Student: The target is a bacterial dimethylsulfonioproprionate lyase family protein.

Target sequence: MKKDIKYSVEVKDGYAFKGVGGLVIRTIHPEVNGSDQLGMGVVYMYPGEELPPHSHFNEEAYFILSGEGYMTVDDEEIELKKNLSVYMPAESVHYTKNTGNEPLIFICALSPAPIAK

Starting nanobody: QVKLQESGGGLVQPGGSLRLSCASSVPLSDFFAVGWYRQAPGKQRELVAGITIKGFIRYADSVKGRFTISRDDAKNTVFLQMNSLTTEDTAVYYCNASNTYDFYTERYWGQGTQVTVSS

Structure prediction before any mutation:
């Protein structure tokens, strides 16, 4: 029996914080909506912001809502555009940069959910 | 200061078994995930097995069914039982502990222990 699950969360009611690569609004997470393993949120990367290359135990996916950007996932170079999905297997080395003049906005999902901070 | 110390490596014949241990200087509950990575000569380091504080376990496809990760929080130790070893398992095996945040991951590495599978 799960404790206090919220089955839906609007972005305005998510947990917002400023990360190294932009603004994160966490909506699906054990500490936000009561999920078990799944993490999901919306990320706003402003022009010139980037996420340095990194890797982690979690597998991850992005879905691009708007803006322009560039990613690498291991050796694969990817031009980011609206409606593109990107998959990062566990331990893949990935890098993301906003290459446009508007916010790069995307859904970010991880399994398992990352540490709340 | 986090310190991880591996032990249990060595020389083994194909089909044999080894059990690796990694002792942590801090409680394992301080970490999101702990696990084992390996690096063979001329190859990149790869995940072998990991286990989170909540018990989620991931194995590399190449070791599923042959390797088992476990943790003993009372002893601050993570283990890797390796069975049915082949020469392709020859590598330096590294203990790793990590804390994954939204945009970055903190990682702590041991110095590694050599596993050599040779007839």
């Amino acid at each position: 029996m799960k404790k206090d699950i919220k089955y839906s969360v609007e972005v305005k009611d998510g947990y917002a914080f400023k990360g190294v690569g932009g603004l994160v609004i966490r909506t699906i997470h054990p500490e936000v909506n009561g999920s078990d393993q799944l993490g999901m949120g919306v990320v706003y990367m402003y022009p010139g912001e980037e996420l340095p290359p990194h890797s982690h135990f979690n597998e991850e996916a992005y879905f691009i809502l708007s803006g322009e950007g560039y990613m690498t996932v291991d050796d694969e170079e990817i031009e980011l555009k609206k409606n593109l999905s990107v998959y990062m297997p566990a331990e893949s080395v990935h890098y993301t940069k906003n290459t446009g003049n508007e916010p790069l906005i995307f859904i970010c999902a991880l399994s398992p959910a990352p540490i709340a901070k | 200061q986090v310190k991880l110390q591996e032990s249990g490596g060595g020389l083994v014949q194909p089909g044999g078994s080894l059990r690796l241990s990694c002792a942590s200087s801090v409680p394992l509950s301080d970490f999101f995930a702990v696990g084992w990575y390996r690096q063979a000569p001329g190859k990149q380091r790869e995940l072998v097995a990991g286990i989170t504080i909540k018990g989620f376990i991931r194995y590399a496809d190449s070791v599923k069914g042959r390797f088992t990760i476990s943790r003993d929080d009372a002893k601050n130790t993570v283990f890797l039982q390796m069975n049915s070893l082949t020469t392709e398992d020859t590598a330096v095996y590294y203990c790793n502990a990590s804390n994954t945040y939204d945009f970055y991951t903190e990682r702590y590495w041991g110095q590694g222990t050599q596993v050599t599978v040779s007839s």

All structures and binding outcomes here are computed predictions, not measurements.

What happens in the first round, with the binder substitutions Gly50 to Glu and Arg107 to Ser?

Tutor: Gly50 grazes target Phe57, while Arg107 hydrogen-bonds to target Ser55 and forms a salt bridge with target Glu91. The variant comes out far behind in the prediction, with no reliable placement. Serine cannot keep that salt bridge, though glutamate may also crowd the interface.

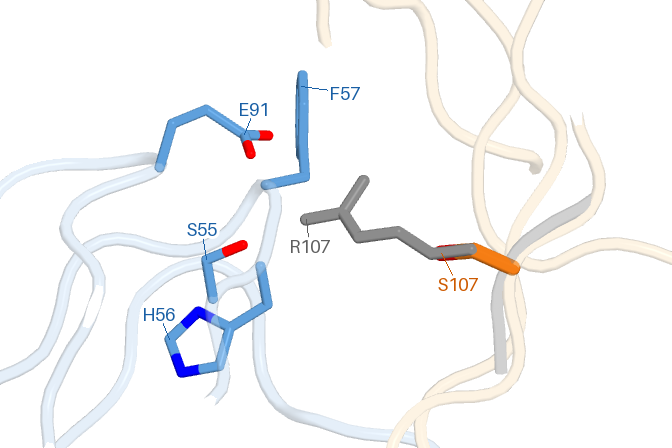
Arg107 to Ser is overlaid on the earlier pose, with the old side chain gray, the new orange, and target residues including Ser55 and Glu91 blue. Dashes in these pictures mark polar contacts in a single prediction; the text follows the consensus of the predictions, so the two can differ.

Student: What about Thr52 to Ile with Lys54 to Asn?

Tutor: In CDR2, Thr52 rests against target Phe57, and Lys54 brushes target Pro30 and Asp36. This pair falls far behind the start. Its position is uncertain, and the old contacts offer no clear explanation.

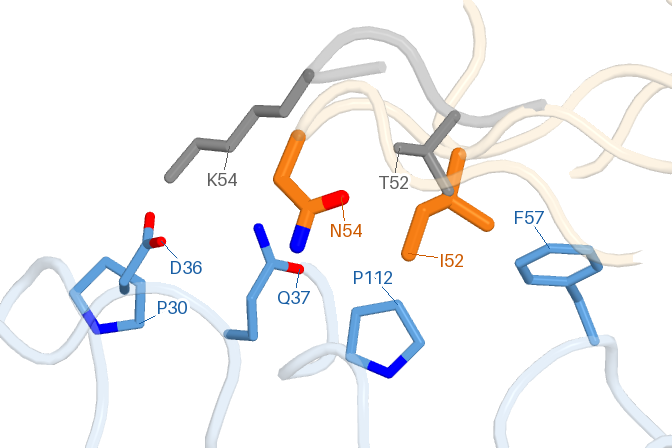
Thr52 to Ile and Lys54 to Asn are overlaid on the earlier pose near target Pro30, Asp36 and Phe57.

Student: And Tyr101 to Gln with Asp102 to Trp?

Tutor: In CDR3, Tyr101 lies against target Ile115 and Lys117, while Asp102 touches target Phe17 and pairs with the charge of target Arg26. The design comes out behind. No dependable structure emerges, but losing the tyrosine ring or the salt bridge could matter.

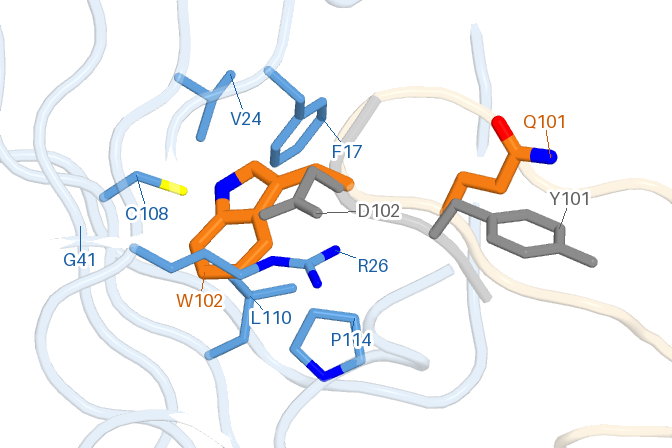
Tyr101 to Gln and Asp102 to Trp appear with target Phe17, Val24 and Arg26.

Student: How do Lys54 to Trp and Thr100 to Asp fare?

Tutor: Lys54 has only light contacts, whereas Thr100 touches target His56, hydrogen-bonds to target Asn58 and pairs backbones with target Ile115. The prediction puts the variant far behind, without settling its position. A charge may be costly in that snug site, or tryptophan may be too bulky.

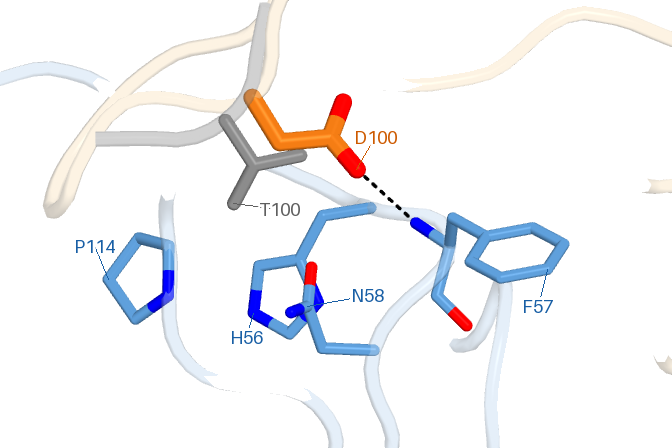
Thr100 to Asp is shown beside target His56, Asn58 and Pro114.

Student: What about Lys54 to Phe, Phe56 to Trp and Arg58 to Glu?

Tutor: Near the lightly engaged Lys54, binder Phe56 contacts target Phe57 and Pro112, and binder Arg58 contacts target Phe57 and Ala90. These substitutions land far behind. The new contacts are uncertain, but together the changes may disturb the packing around target Phe57.

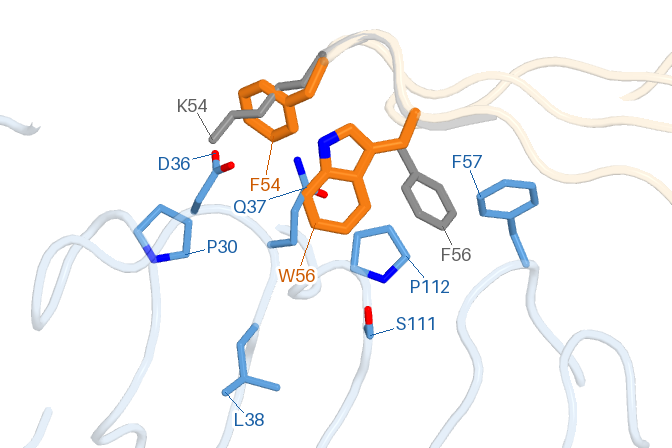
Lys54 to Phe and Phe56 to Trp are overlaid on the earlier pose near target Pro30, Phe57 and Pro112.

Student: And Phe32 to Arg with Asp102 to Ile?

Tutor: Phe32, in CDR1, nestles against target Asn58, Pro112 and Ile115, and Asp102 has its salt bridge to target Arg26. The result is far behind, with no trustworthy arrangement. Arginine probably suits that largely nonpolar patch poorly, although its effect cannot be separated from isoleucine's.

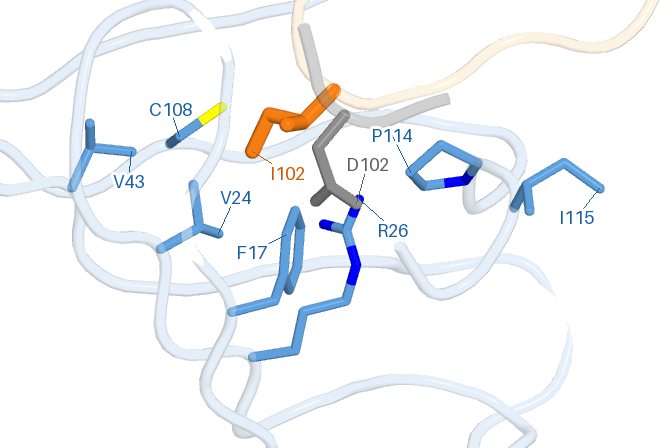
Asp102 to Ile appears among target Phe17, Val24 and Arg26.

Student: What comes of Ala33 to Val, Arg58 to Lys and Asp102 to Glu?

Tutor: Ala33 and Arg58 both touch target Phe57, while Asp102 meets target Phe17 and Arg26. This combination comes out behind and cannot be placed reliably. Every charge is preserved, which suggests that shape or reach matters in at least one of these spots.

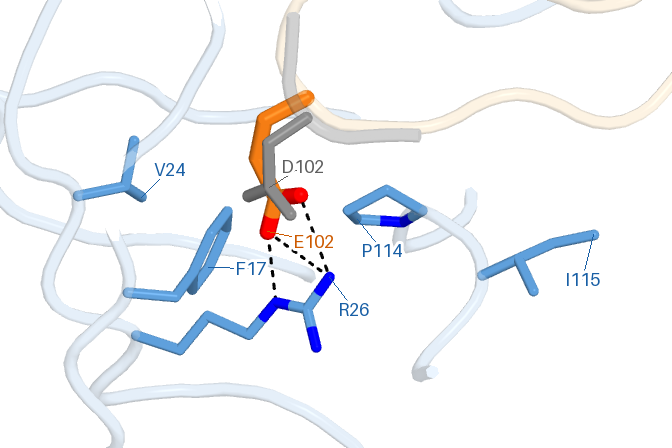
Asp102 to Glu is shown with target Phe17 and Arg26.

Student: How about Tyr101 to Met, Phe103 to His and Arg107 to Lys?

Tutor: Phe103 sits among target Gly19, Val20, Gly22, Val24, Val43 and Leu51. Tyr101 touches target Ile115 and Lys117, and Arg107 bonds to target Ser55 and Glu91. The variant trails far behind, its geometry unresolved. Histidine may fill the nonpolar pocket less well, and lysine may not reproduce arginine's hydrogen bonds.

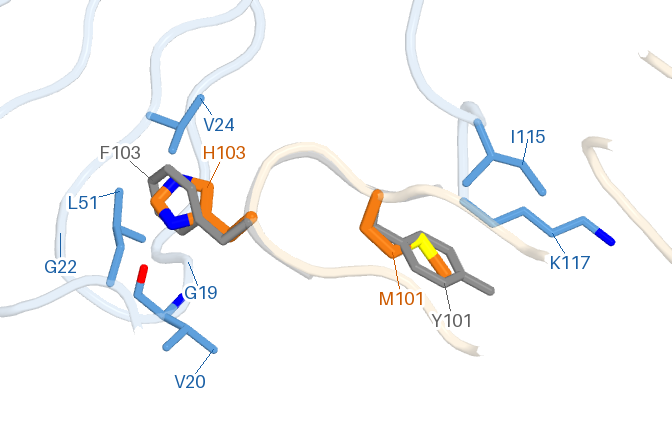
Phe103 to His and Tyr101 to Met appear with target Val24, Leu51 and Ile115.

Student: And Tyr101 to Glu with Arg107 to Glu?

Tutor: These replace the ring lying on target Ile115 and the positive partner of target Glu91. The prediction places the design behind. There is no firm structure to inspect, but repulsion between binder Glu107 and target Glu91 is plausible.

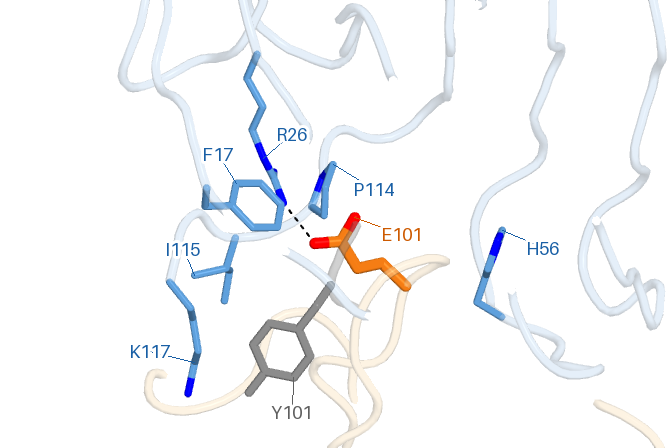
Tyr101 to Glu is shown near target Ile115 and Lys117.

Student: What about Ile51 to Trp and Thr105 to Lys?

Tutor: Ile51 only skims target Phe57, and Thr105 leans on target His56. The pair comes out far behind, so the start remains the best design so far. With the variant's placement unclear, contacts do not explain why.

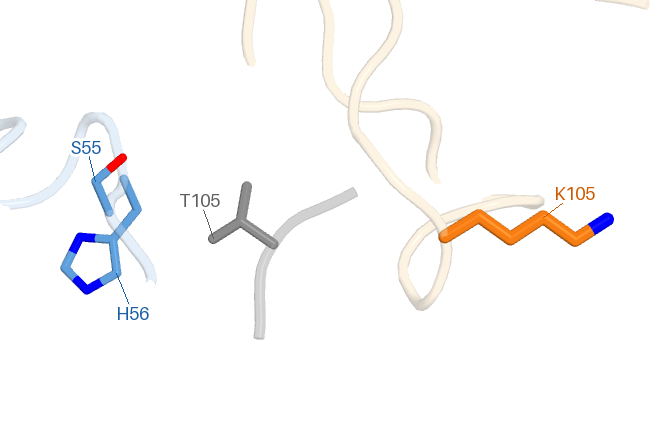
Thr105 to Lys is overlaid on the earlier pose beside target Ser55 and His56.

Student: How do Phe32 to Tyr and Phe103 to Tyr fare?

Tutor: Phe32 meets target Asn58, Pro112 and Ile115, and Phe103 occupies the pocket around target Val24 and Leu51. This design comes out ahead and becomes the best design so far.

Tyr32 hydrogen-bonds to target Asn58 and the backbone of target Ala113, while Tyr103 touches target Gly19, Val24 and Leu51. Elsewhere, binder Arg58 gains a hydrogen bond to the backbone of target Ser111, but binder Thr100 and Ala33 lose contact with target Asn58 and Phe57, respectively. Keeping a ring at 32 while adding a donor may help, though neither substitution is tested alone.

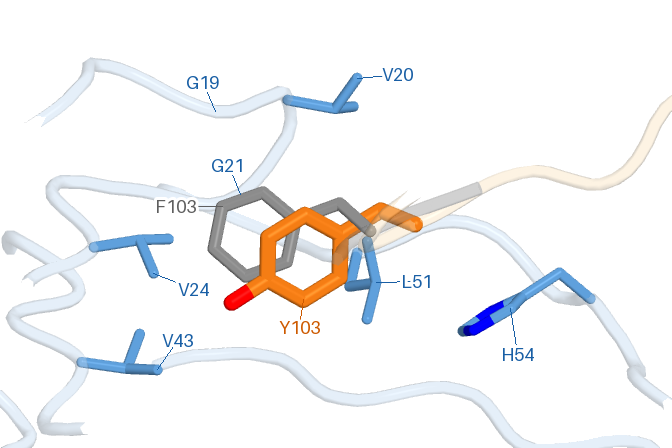
Phe103 to Tyr appears among target Gly19, Val24 and Leu51.

Student: From there, what about Phe56 to Ile and Tyr101 to Trp?

Tutor: Phe56 now lies against target Gln37, Phe57 and Pro112, and Tyr101 against target Ile115. The variant drops far behind the best design so far, with no dependable placement. Both replacements are hydrophobic, so a mismatch in shape seems likely.

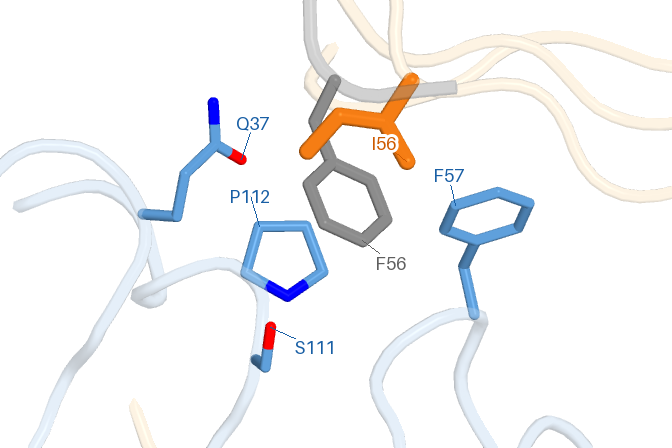
Phe56 to Ile is shown beside target Gln37, Phe57 and Pro112.

Student: And Tyr103 to Ile with Arg107 to Pro?

Tutor: Tyr103 sits by target Gly19, Val24 and Leu51, and Arg107 still bonds to target Ser55 and Glu91. In the prediction, this is far behind. Its structure is uncertain, but proline cannot replace arginine's bonds and may distort the loop, while isoleucine may fit the pocket poorly.

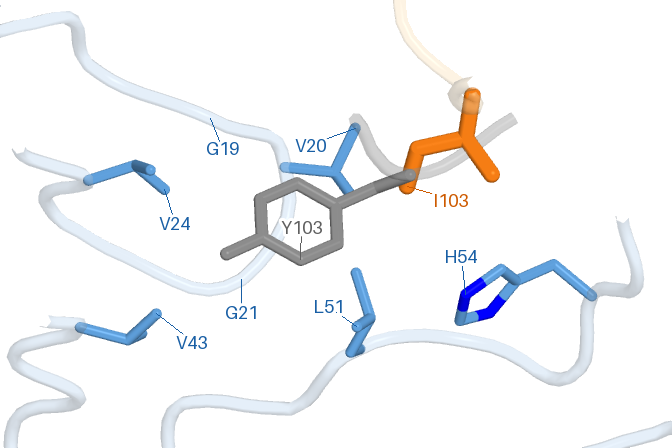
Tyr103 to Ile appears with target Gly19, Val24 and Leu51.

Student: What happens with Phe56 to Gln and Tyr103 to Arg?

Tutor: The first ring covers target Gln37, Phe57 and Pro112, and the second reaches target Gly19, Val24 and Leu51. Replacing them puts the design behind. Gln56 hydrogen-bonds to target Gln37 and keeps target Pro112, but loses target Phe57. Arg103 retains target Val24 and Leu51 without finding a salt bridge. Lost aromatic packing may outweigh the new polar contact, though other contacts shift too.

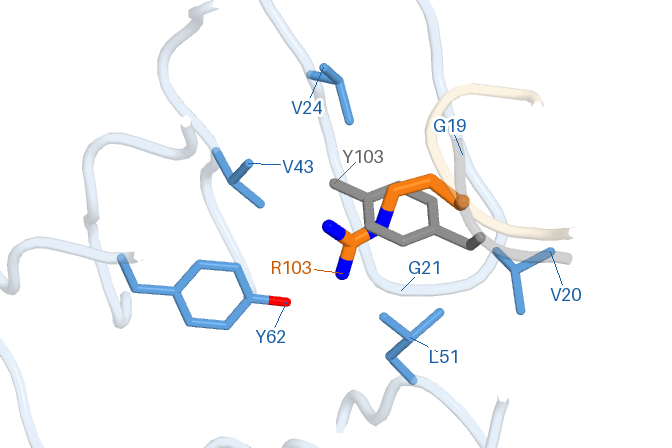
Tyr103 to Arg is shown near target Val24, Leu51 and Tyr62.

Student: And Tyr32 to Trp with Tyr103 to Arg?

Tutor: Tyr32 bonds to target Asn58 and Ala113 and touches target Pro114 and Ile115, while Tyr103 has the same pocket contacts. This pair comes out ahead and is carried forward.

Trp32 keeps the hydrogen bond to the backbone of target Ala113 and extends its packing to target Phe57 and Pro112. Arg103 contacts target Leu51, His54 and Tyr62 and forms a salt bridge with target Glu60. Since Arg103 also appears in a design that falls behind, its partner substitution probably matters, and the broader ring at 32 may cover its patch better.

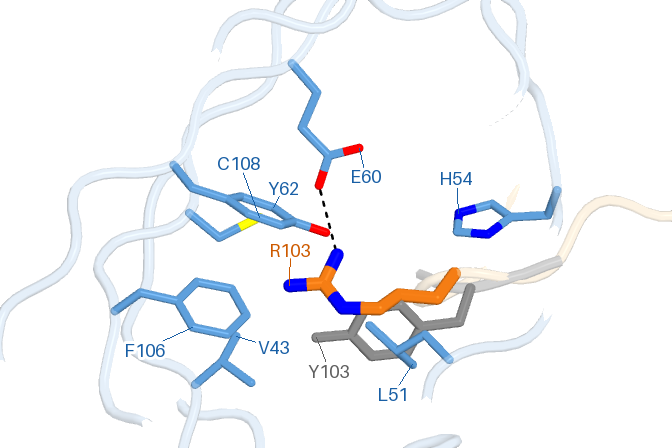
Tyr103 to Arg appears with target Leu51, His54, Glu60 and Tyr62.

Student: What about Ser29 to Asp, Asp102 to Thr and Arg103 to Tyr?

Tutor: Ser29 has no consistent target contact. Asp102 now touches target Phe17 without its earlier salt bridge, and Arg103 pairs with target Glu60. The prediction puts this variant ahead, and all three substitutions stay.

Asp29 also lacks lasting contacts, leaving any contribution unexplained. Thr102 keeps target Phe17 and hydrogen-bonds to target Arg26. Tyr103 lies against target Phe17, Gly19, Val20, Gly21, Val24 and Leu51, and hydrogen-bonds to the backbones of target Gly19 and Gly22. Glycines leave their backbone accessible, which may suit tyrosine, but no substitution can take sole credit.

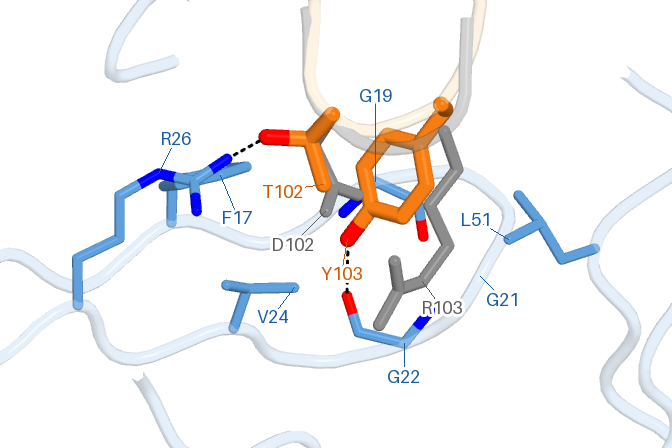
Arg103 to Tyr and Asp102 to Thr are shown with target Phe17, Gly19, Gly22 and Arg26.

Student: Which design is best overall?

Tutor: That one, which comes out far ahead of the start, with moderate confidence in its predicted interface. It carries Ser29 to Asp, Phe32 to Trp, Asp102 to Thr and Phe103 to Tyr.

Final sequence: QVKLQESGGGLVQPGGSLRLSCASSVPLDDFWAVGWYRQAPGKQRELVAGITIKGFIRYADSVKGRFTISRDDAKNTVFLQMNSLTTEDTAVYYCNASNTYTYYTERYWGQGTQVTVSS

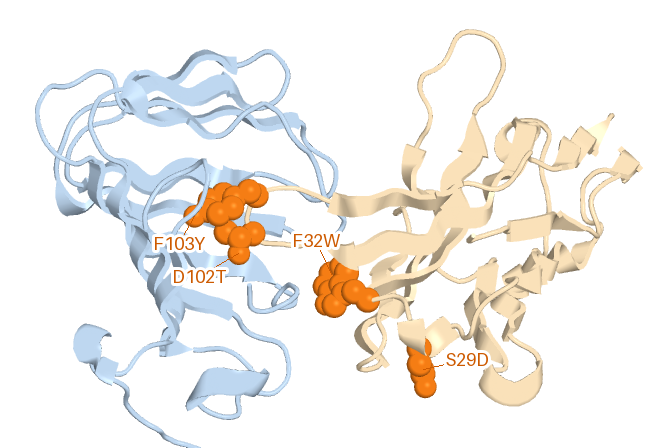
The whole final complex shows the target in pale blue and the binder in pale orange, with side chains that differ from the start as orange spheres.

Student: So what does this target want from a binder?

Tutor: The predictions favor aromatic side chains that can also hydrogen-bond: binder Trp32 against the target stretch from Pro112 to Ile115, and binder Tyr103 between the target's glycine-rich loop and Leu51. Arginine at binder position 103 can be accommodated, depending on context. At binder position 102, a small polar residue can engage target Arg26 without a negative charge.

They also favor keeping binder Leu47, Thr52, Phe56 and Arg58 around target Phe57, binder Tyr37 and Arg107 bonded to target Glu91, and binder Thr100 and Tyr101 alongside target Ile115.

Designs that replace binder Lys54, Phe56, Arg58, Tyr101 or Arg107, or put a charge at binder position 32, 100 or 105, all come out behind. Those substitutions always arrive with others, so they are cautions rather than proof against any single residue.